Designing a minibinder for a HigA antidote protein

The target is a HigA-family addiction module antidote protein from Cellulomonas, or possibly one domain of it: MDETLYPPVHPGEILRDEFLTPLGISAYRLAQATGLSQTHLGQILRGRRSITPHAALRLSKALGLSERYWLTAQNGYDIEVERSRDAAALAEVTVLVGAA

The starting binder has 83 residues: MLERLREVLRREASREYLKGYKEPRIFSRVFRKEGLEKALRMLAQVAGSGSVRRLLREVYEALKSGKVSIEEVREVFREVVRE

The site combines the target's N-terminal loop, including Y6 to V9, with helices bearing nonpolar I14, F19 and L23 and acidic E13, D17 and E18. It extends to Y69, T72 and E80. The binder meets it mainly through helices 3 and 4.

All structures and outcomes here are computational predictions, not experimental measurements. Each mutant is made from the best binder so far, called the reference, and compared with it.

1. Which way does M42→F move binding? Predicted binding improves, and this becomes the reference. In helix 4, methionine touches target A73, while phenylalanine also reaches I14, probably covering this nonpolar patch better.

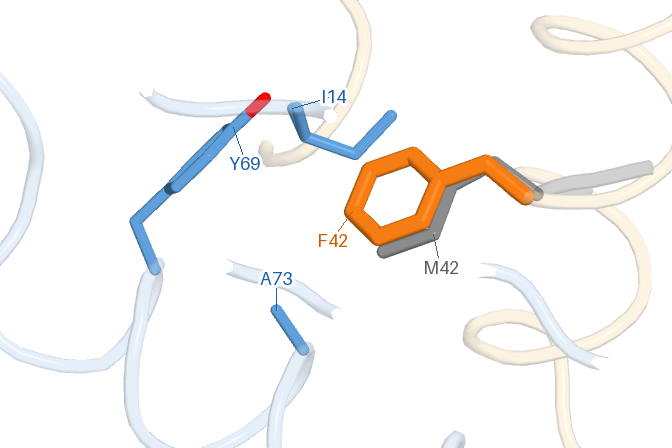
M42→F, with the old side chain gray, the new one orange, and target I14, Y69 and A73 blue. These views use one predicted model apiece and draw its polar contacts as dashes; some don't hold up in repeat predictions, and the text doesn't count them.

2. Is F42→H a neutral change? No, it is predicted to be detrimental. Phenylalanine rests against target I14 and A73, whereas the histidine mutant has no reliable placement. A ring alone seems insufficient, and histidine's polarity may suit this patch poorly.

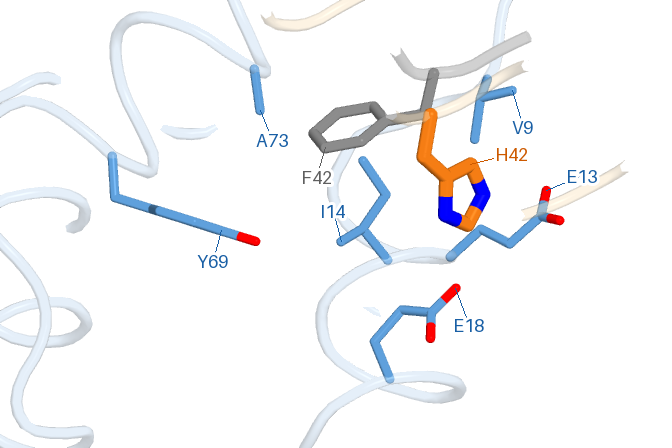
F42→H among target V9, E13, I14, E18, Y69 and A73.

3. Would I26→V/F31→L/K38→R/V46→I help or hurt? It is predicted to help greatly, and all four edits carry forward. In helix 4, arginine keeps lysine's salt bridges to target E13 and D17 and adds E18, plausibly because its broad charged group spans the acidic cluster. Binder positions 26 and 46 keep their partners, and 31 stays off the interface. No edit can be credited alone.

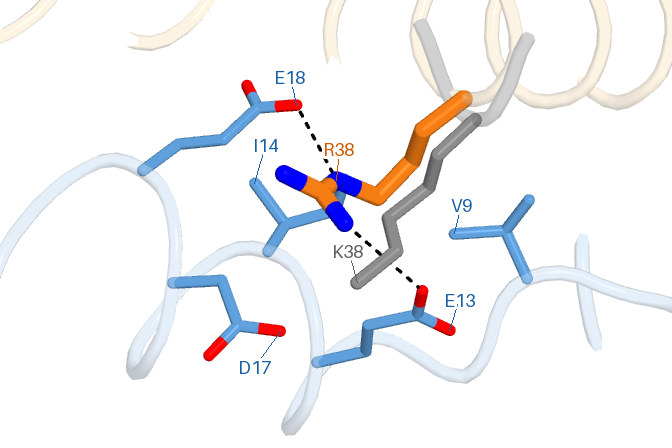
K38→R beside target V9, E13, I14, D17 and E18.

4. Does A13→P compromise binding? No, the prediction roughly matches the reference, which stays. Neither residue at this helix 2 position makes lasting contact with the target. Binder Y17 loses its hydrogen bond to target T72, apparently at little cost.

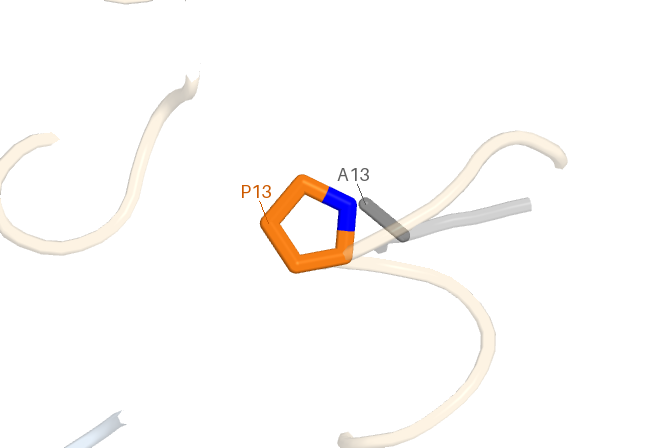
A13→P, with no target residue near enough to draw.

5. Would Y21→V/R25→L/R29→H/R53→M make the binder better? Probably not; it looks far worse in the model. In helix 3, position 25 lets go of target P22 and L23, and 29 leaves P22. In helix 5, methionine cannot keep the salt bridge to target E3. Binder position 21 is marginal either way, so the other losses may add up to explain the drop.

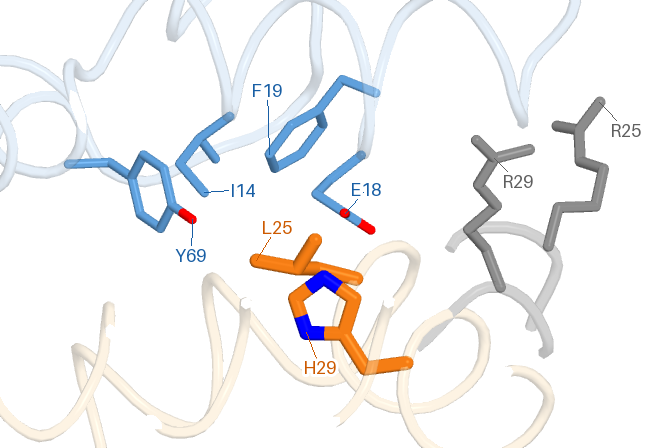
R29→H and R25→L near target I14, E18, F19 and Y69, with the old binder laid onto the new pose.

6. In which direction does Q45→D/I46→A/E61→Q shift binding? Predicted binding deteriorates sharply, with no dependable pose. In the reference, binder Q45 hydrogen-bonds to the backbone of target V9, I46 meets target T72, and E61 bonds to target Y6. Aspartate would put negative charge near target E80 and alanine would offer less packing, either of which could loosen helix 4.

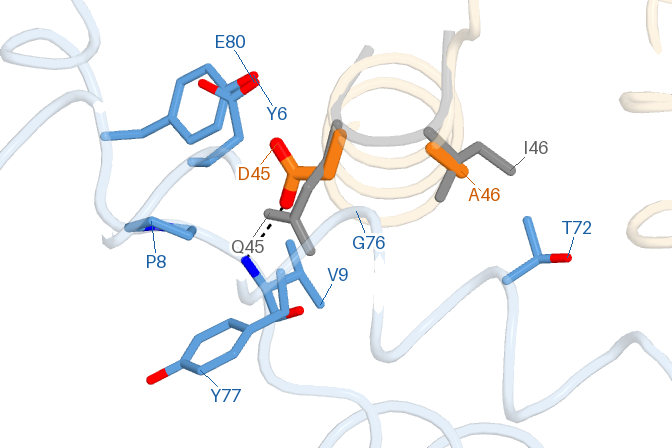
Q45→D and I46→A with target Y6, P8, V9, T72, G76, Y77 and E80.

7. Is V30→K neutral for binding? No, it is computed to be highly detrimental. Like valine, this helix 3 lysine touches target E18, and it even adds a salt bridge. However, binder Y17 loses its hold on target Y69 and T72, suggesting that the longer, charged side chain disturbs nearby packing.

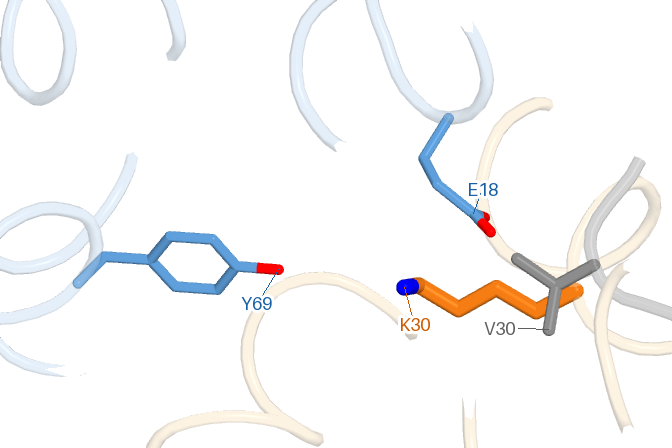
V30→K beside target E18 and Y69.

8. Would R41→L/F42→N/E61→I help or hurt the interaction? It is expected to hurt badly. In helix 4, leucine gives up arginine's hydrogen bond to the backbone of target P7, while asparagine bonds to target E18 but leaves A73. In helix 5, isoleucine loses the bond to target Y6. The new polar contacts apparently do not compensate.

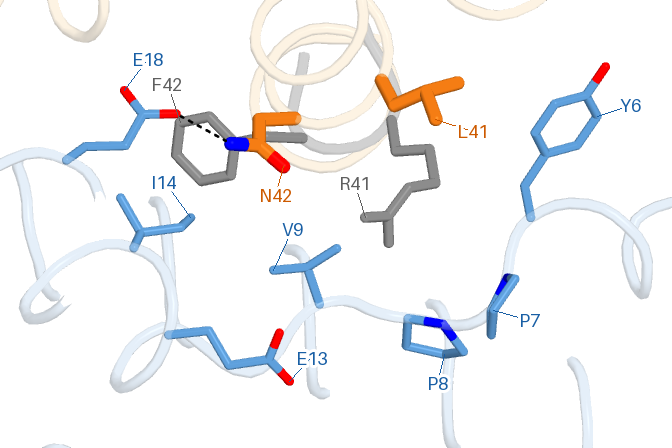
F42→N and R41→L with target Y6 to V9, E13, I14 and E18.

9. Does Q45→N compromise binding relative to the reference? Yes, severely, by prediction. Asparagine still bonds to the backbone of target V9, but trades packing against V9 and Y77 for P8, and binder R25 leaves target P22. With a side chain one carbon shorter, keeping that bond may require the binder to shift.

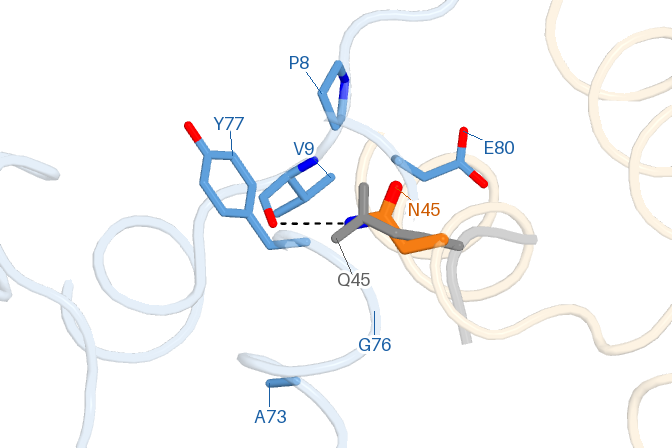
Q45→N among target P8, V9, A73, G76, Y77 and E80.

10. Would E23→R/R57→K/E61→T improve the binder? Probably not; modelled binding is much worse. The loop arginine keeps target L23 and gains a bond to the backbone of target L63. In helix 5, though, lysine lacks arginine's salt bridge to target E80 and threonine loses target Y6, which may outweigh that gain.

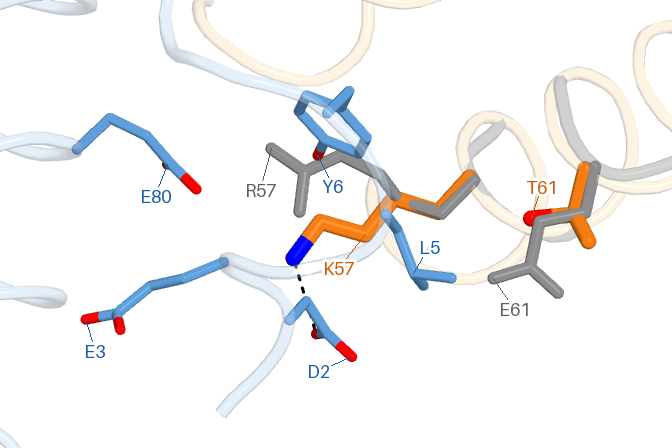
R57→K and E61→T with target D2, E3, L5, Y6 and E80.

11. Which way does binding go with R38→E/F42→S/I46→P/R57→A? It falls steeply in the prediction, and no trustworthy pose emerges. Glutamate would face the acids that arginine pairs with, serine would shrink the contact with target I14, proline could distort helix 4, and alanine cannot bridge to target E80. Any of these could contribute.

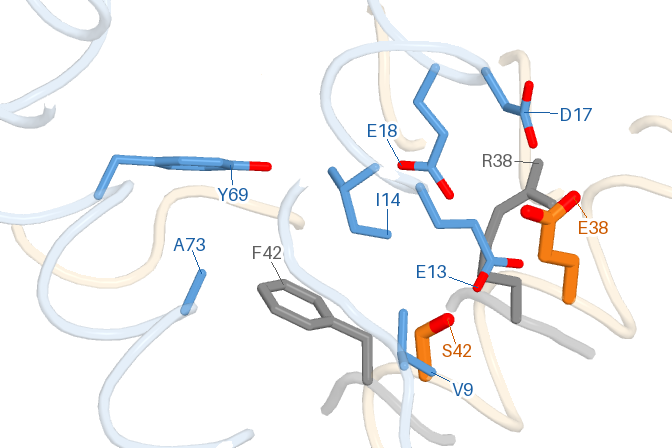
R38→E and F42→S laid onto the earlier pose, near target V9, E13, I14, D17, E18, Y69 and A73.

12. Is R29→K/V30→D/R41→H/I46→Y a neutral combination? No, the predicted loss is large. Binder positions 29 and 30 release target P22 and E18, and histidine misses the backbone bond to target P7. Tyrosine extends beyond target T72 to Y69 and A73, but this wider contact does not rescue the mutant.

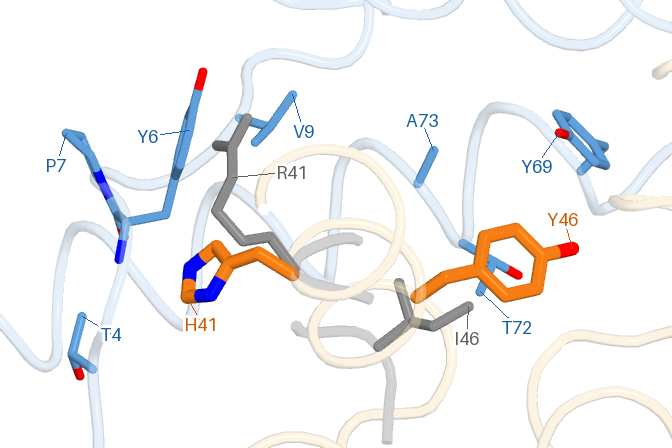
R41→H and I46→Y with target T4, Y6, P7, V9, Y69, T72 and A73.

13. Would E16→I/F42→V/I70→L help or hurt? It is predicted to help, and this becomes the reference. In helix 2, position 16 goes from grazing target S66 to lying against R68. Valine keeps target I14 and exchanges A73 for V9, while binder Y17 moves from target T72 to I14 and E18. Binder L70 is off the interface. The credit cannot be divided, but position 42 evidently need not be aromatic.

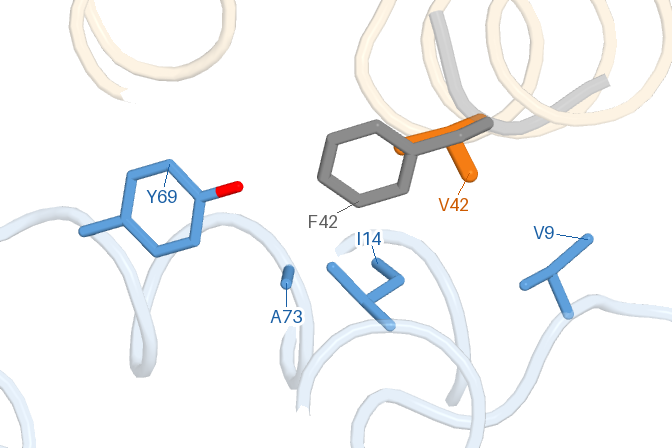
F42→V beside target V9, I14, Y69 and A73.

14. Does V30→A/R38→I/Q45→R/R57→L compromise binding? Yes, heavily in the model, and the pose changes. Binder R45 takes over the acidic cluster from position 38, abandoning glutamine's backbone bond to target V9, while binder positions 30 and 57 lose contact. Relocating the positive charge may pull the binder out of register.

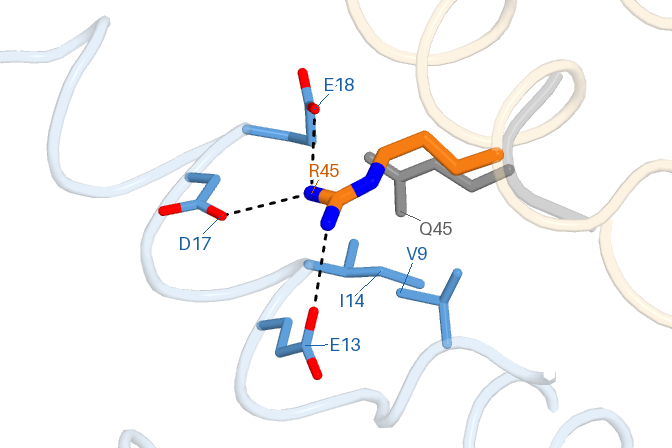
Q45→R near target V9, E13, I14, D17 and E18, with the old binder laid onto the new pose.

15. Would E23→N/R25→K/R29→A make the binder better? Probably not; predicted binding looks unchanged, and the reference stays. Asparagine only brushes target L23, but lysine still meets L23 and alanine still meets target P22. Contact along this edge seems to matter more than having arginine provide it.

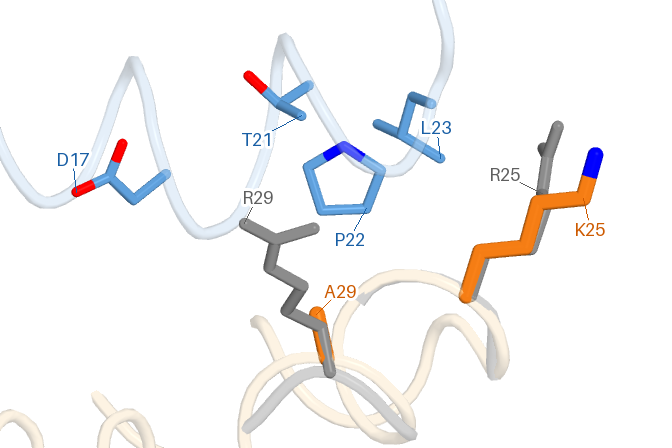
R29→A and R25→K with target D17, T21, P22 and L23.

16. How does Y21→G/R29→Y/Q45→A/K64→P affect binding? Predicted binding deteriorates greatly, leaving the placement uncertain. Alanine cannot reproduce glutamine's bond to target V9, and tyrosine alters the residue facing target P22. Binder positions 21 and 64 have little or no contact in the reference, but glycine and proline could destabilize helices 2 and 5.

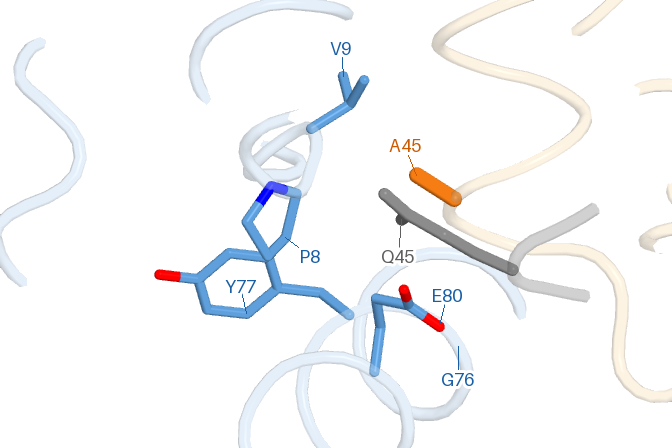
Q45→A laid onto the earlier pose, among target P8, V9, G76, Y77 and E80.

The best design is mutant 13, which carries E16→I/I26→V/F31→L/K38→R/M42→V/V46→I/I70→L relative to the start. It is predicted to bind far better, with a confidently modelled interface: MLERLREVLRREASRIYLKGYKEPRVFSRVLRKEGLERALRVLAQIAGSGSVRRLLREVYEALKSGKVSLEEVREVFREVVRE

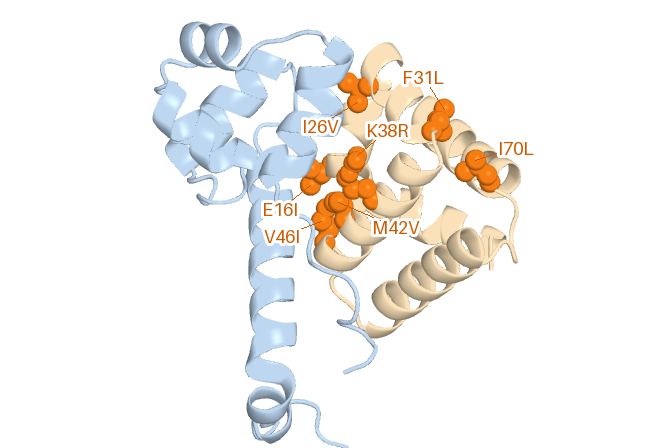
The final complex, with the target pale blue, the binder pale orange, and side chains that differ from the start as orange spheres.

The predictions favor an interface built around binder helix 4. They prefer glutamine at 45, reaching the backbone of target V9, and a nonpolar residue at 42 against target I14. Combined edits also support arginine at 38 facing target E13, D17 and E18, arginine at 41 bonding to the backbone of target P7, and a branched nonpolar residue at 46 on target T72.

Around that core, the favored designs have valines at binder positions 26 and 30 and stay in touch with target P22 and L23, although binder positions 23, 25 and 29 tolerate some variety. The predictions disfavor shortening binder Q45, histidine at 42 and lysine at 30, and, less certainly, acidic residues facing the target's acids or proline within helices 4 and 5. A new salt bridge or hydrogen bond is no assurance of a predicted gain when existing packing is lost.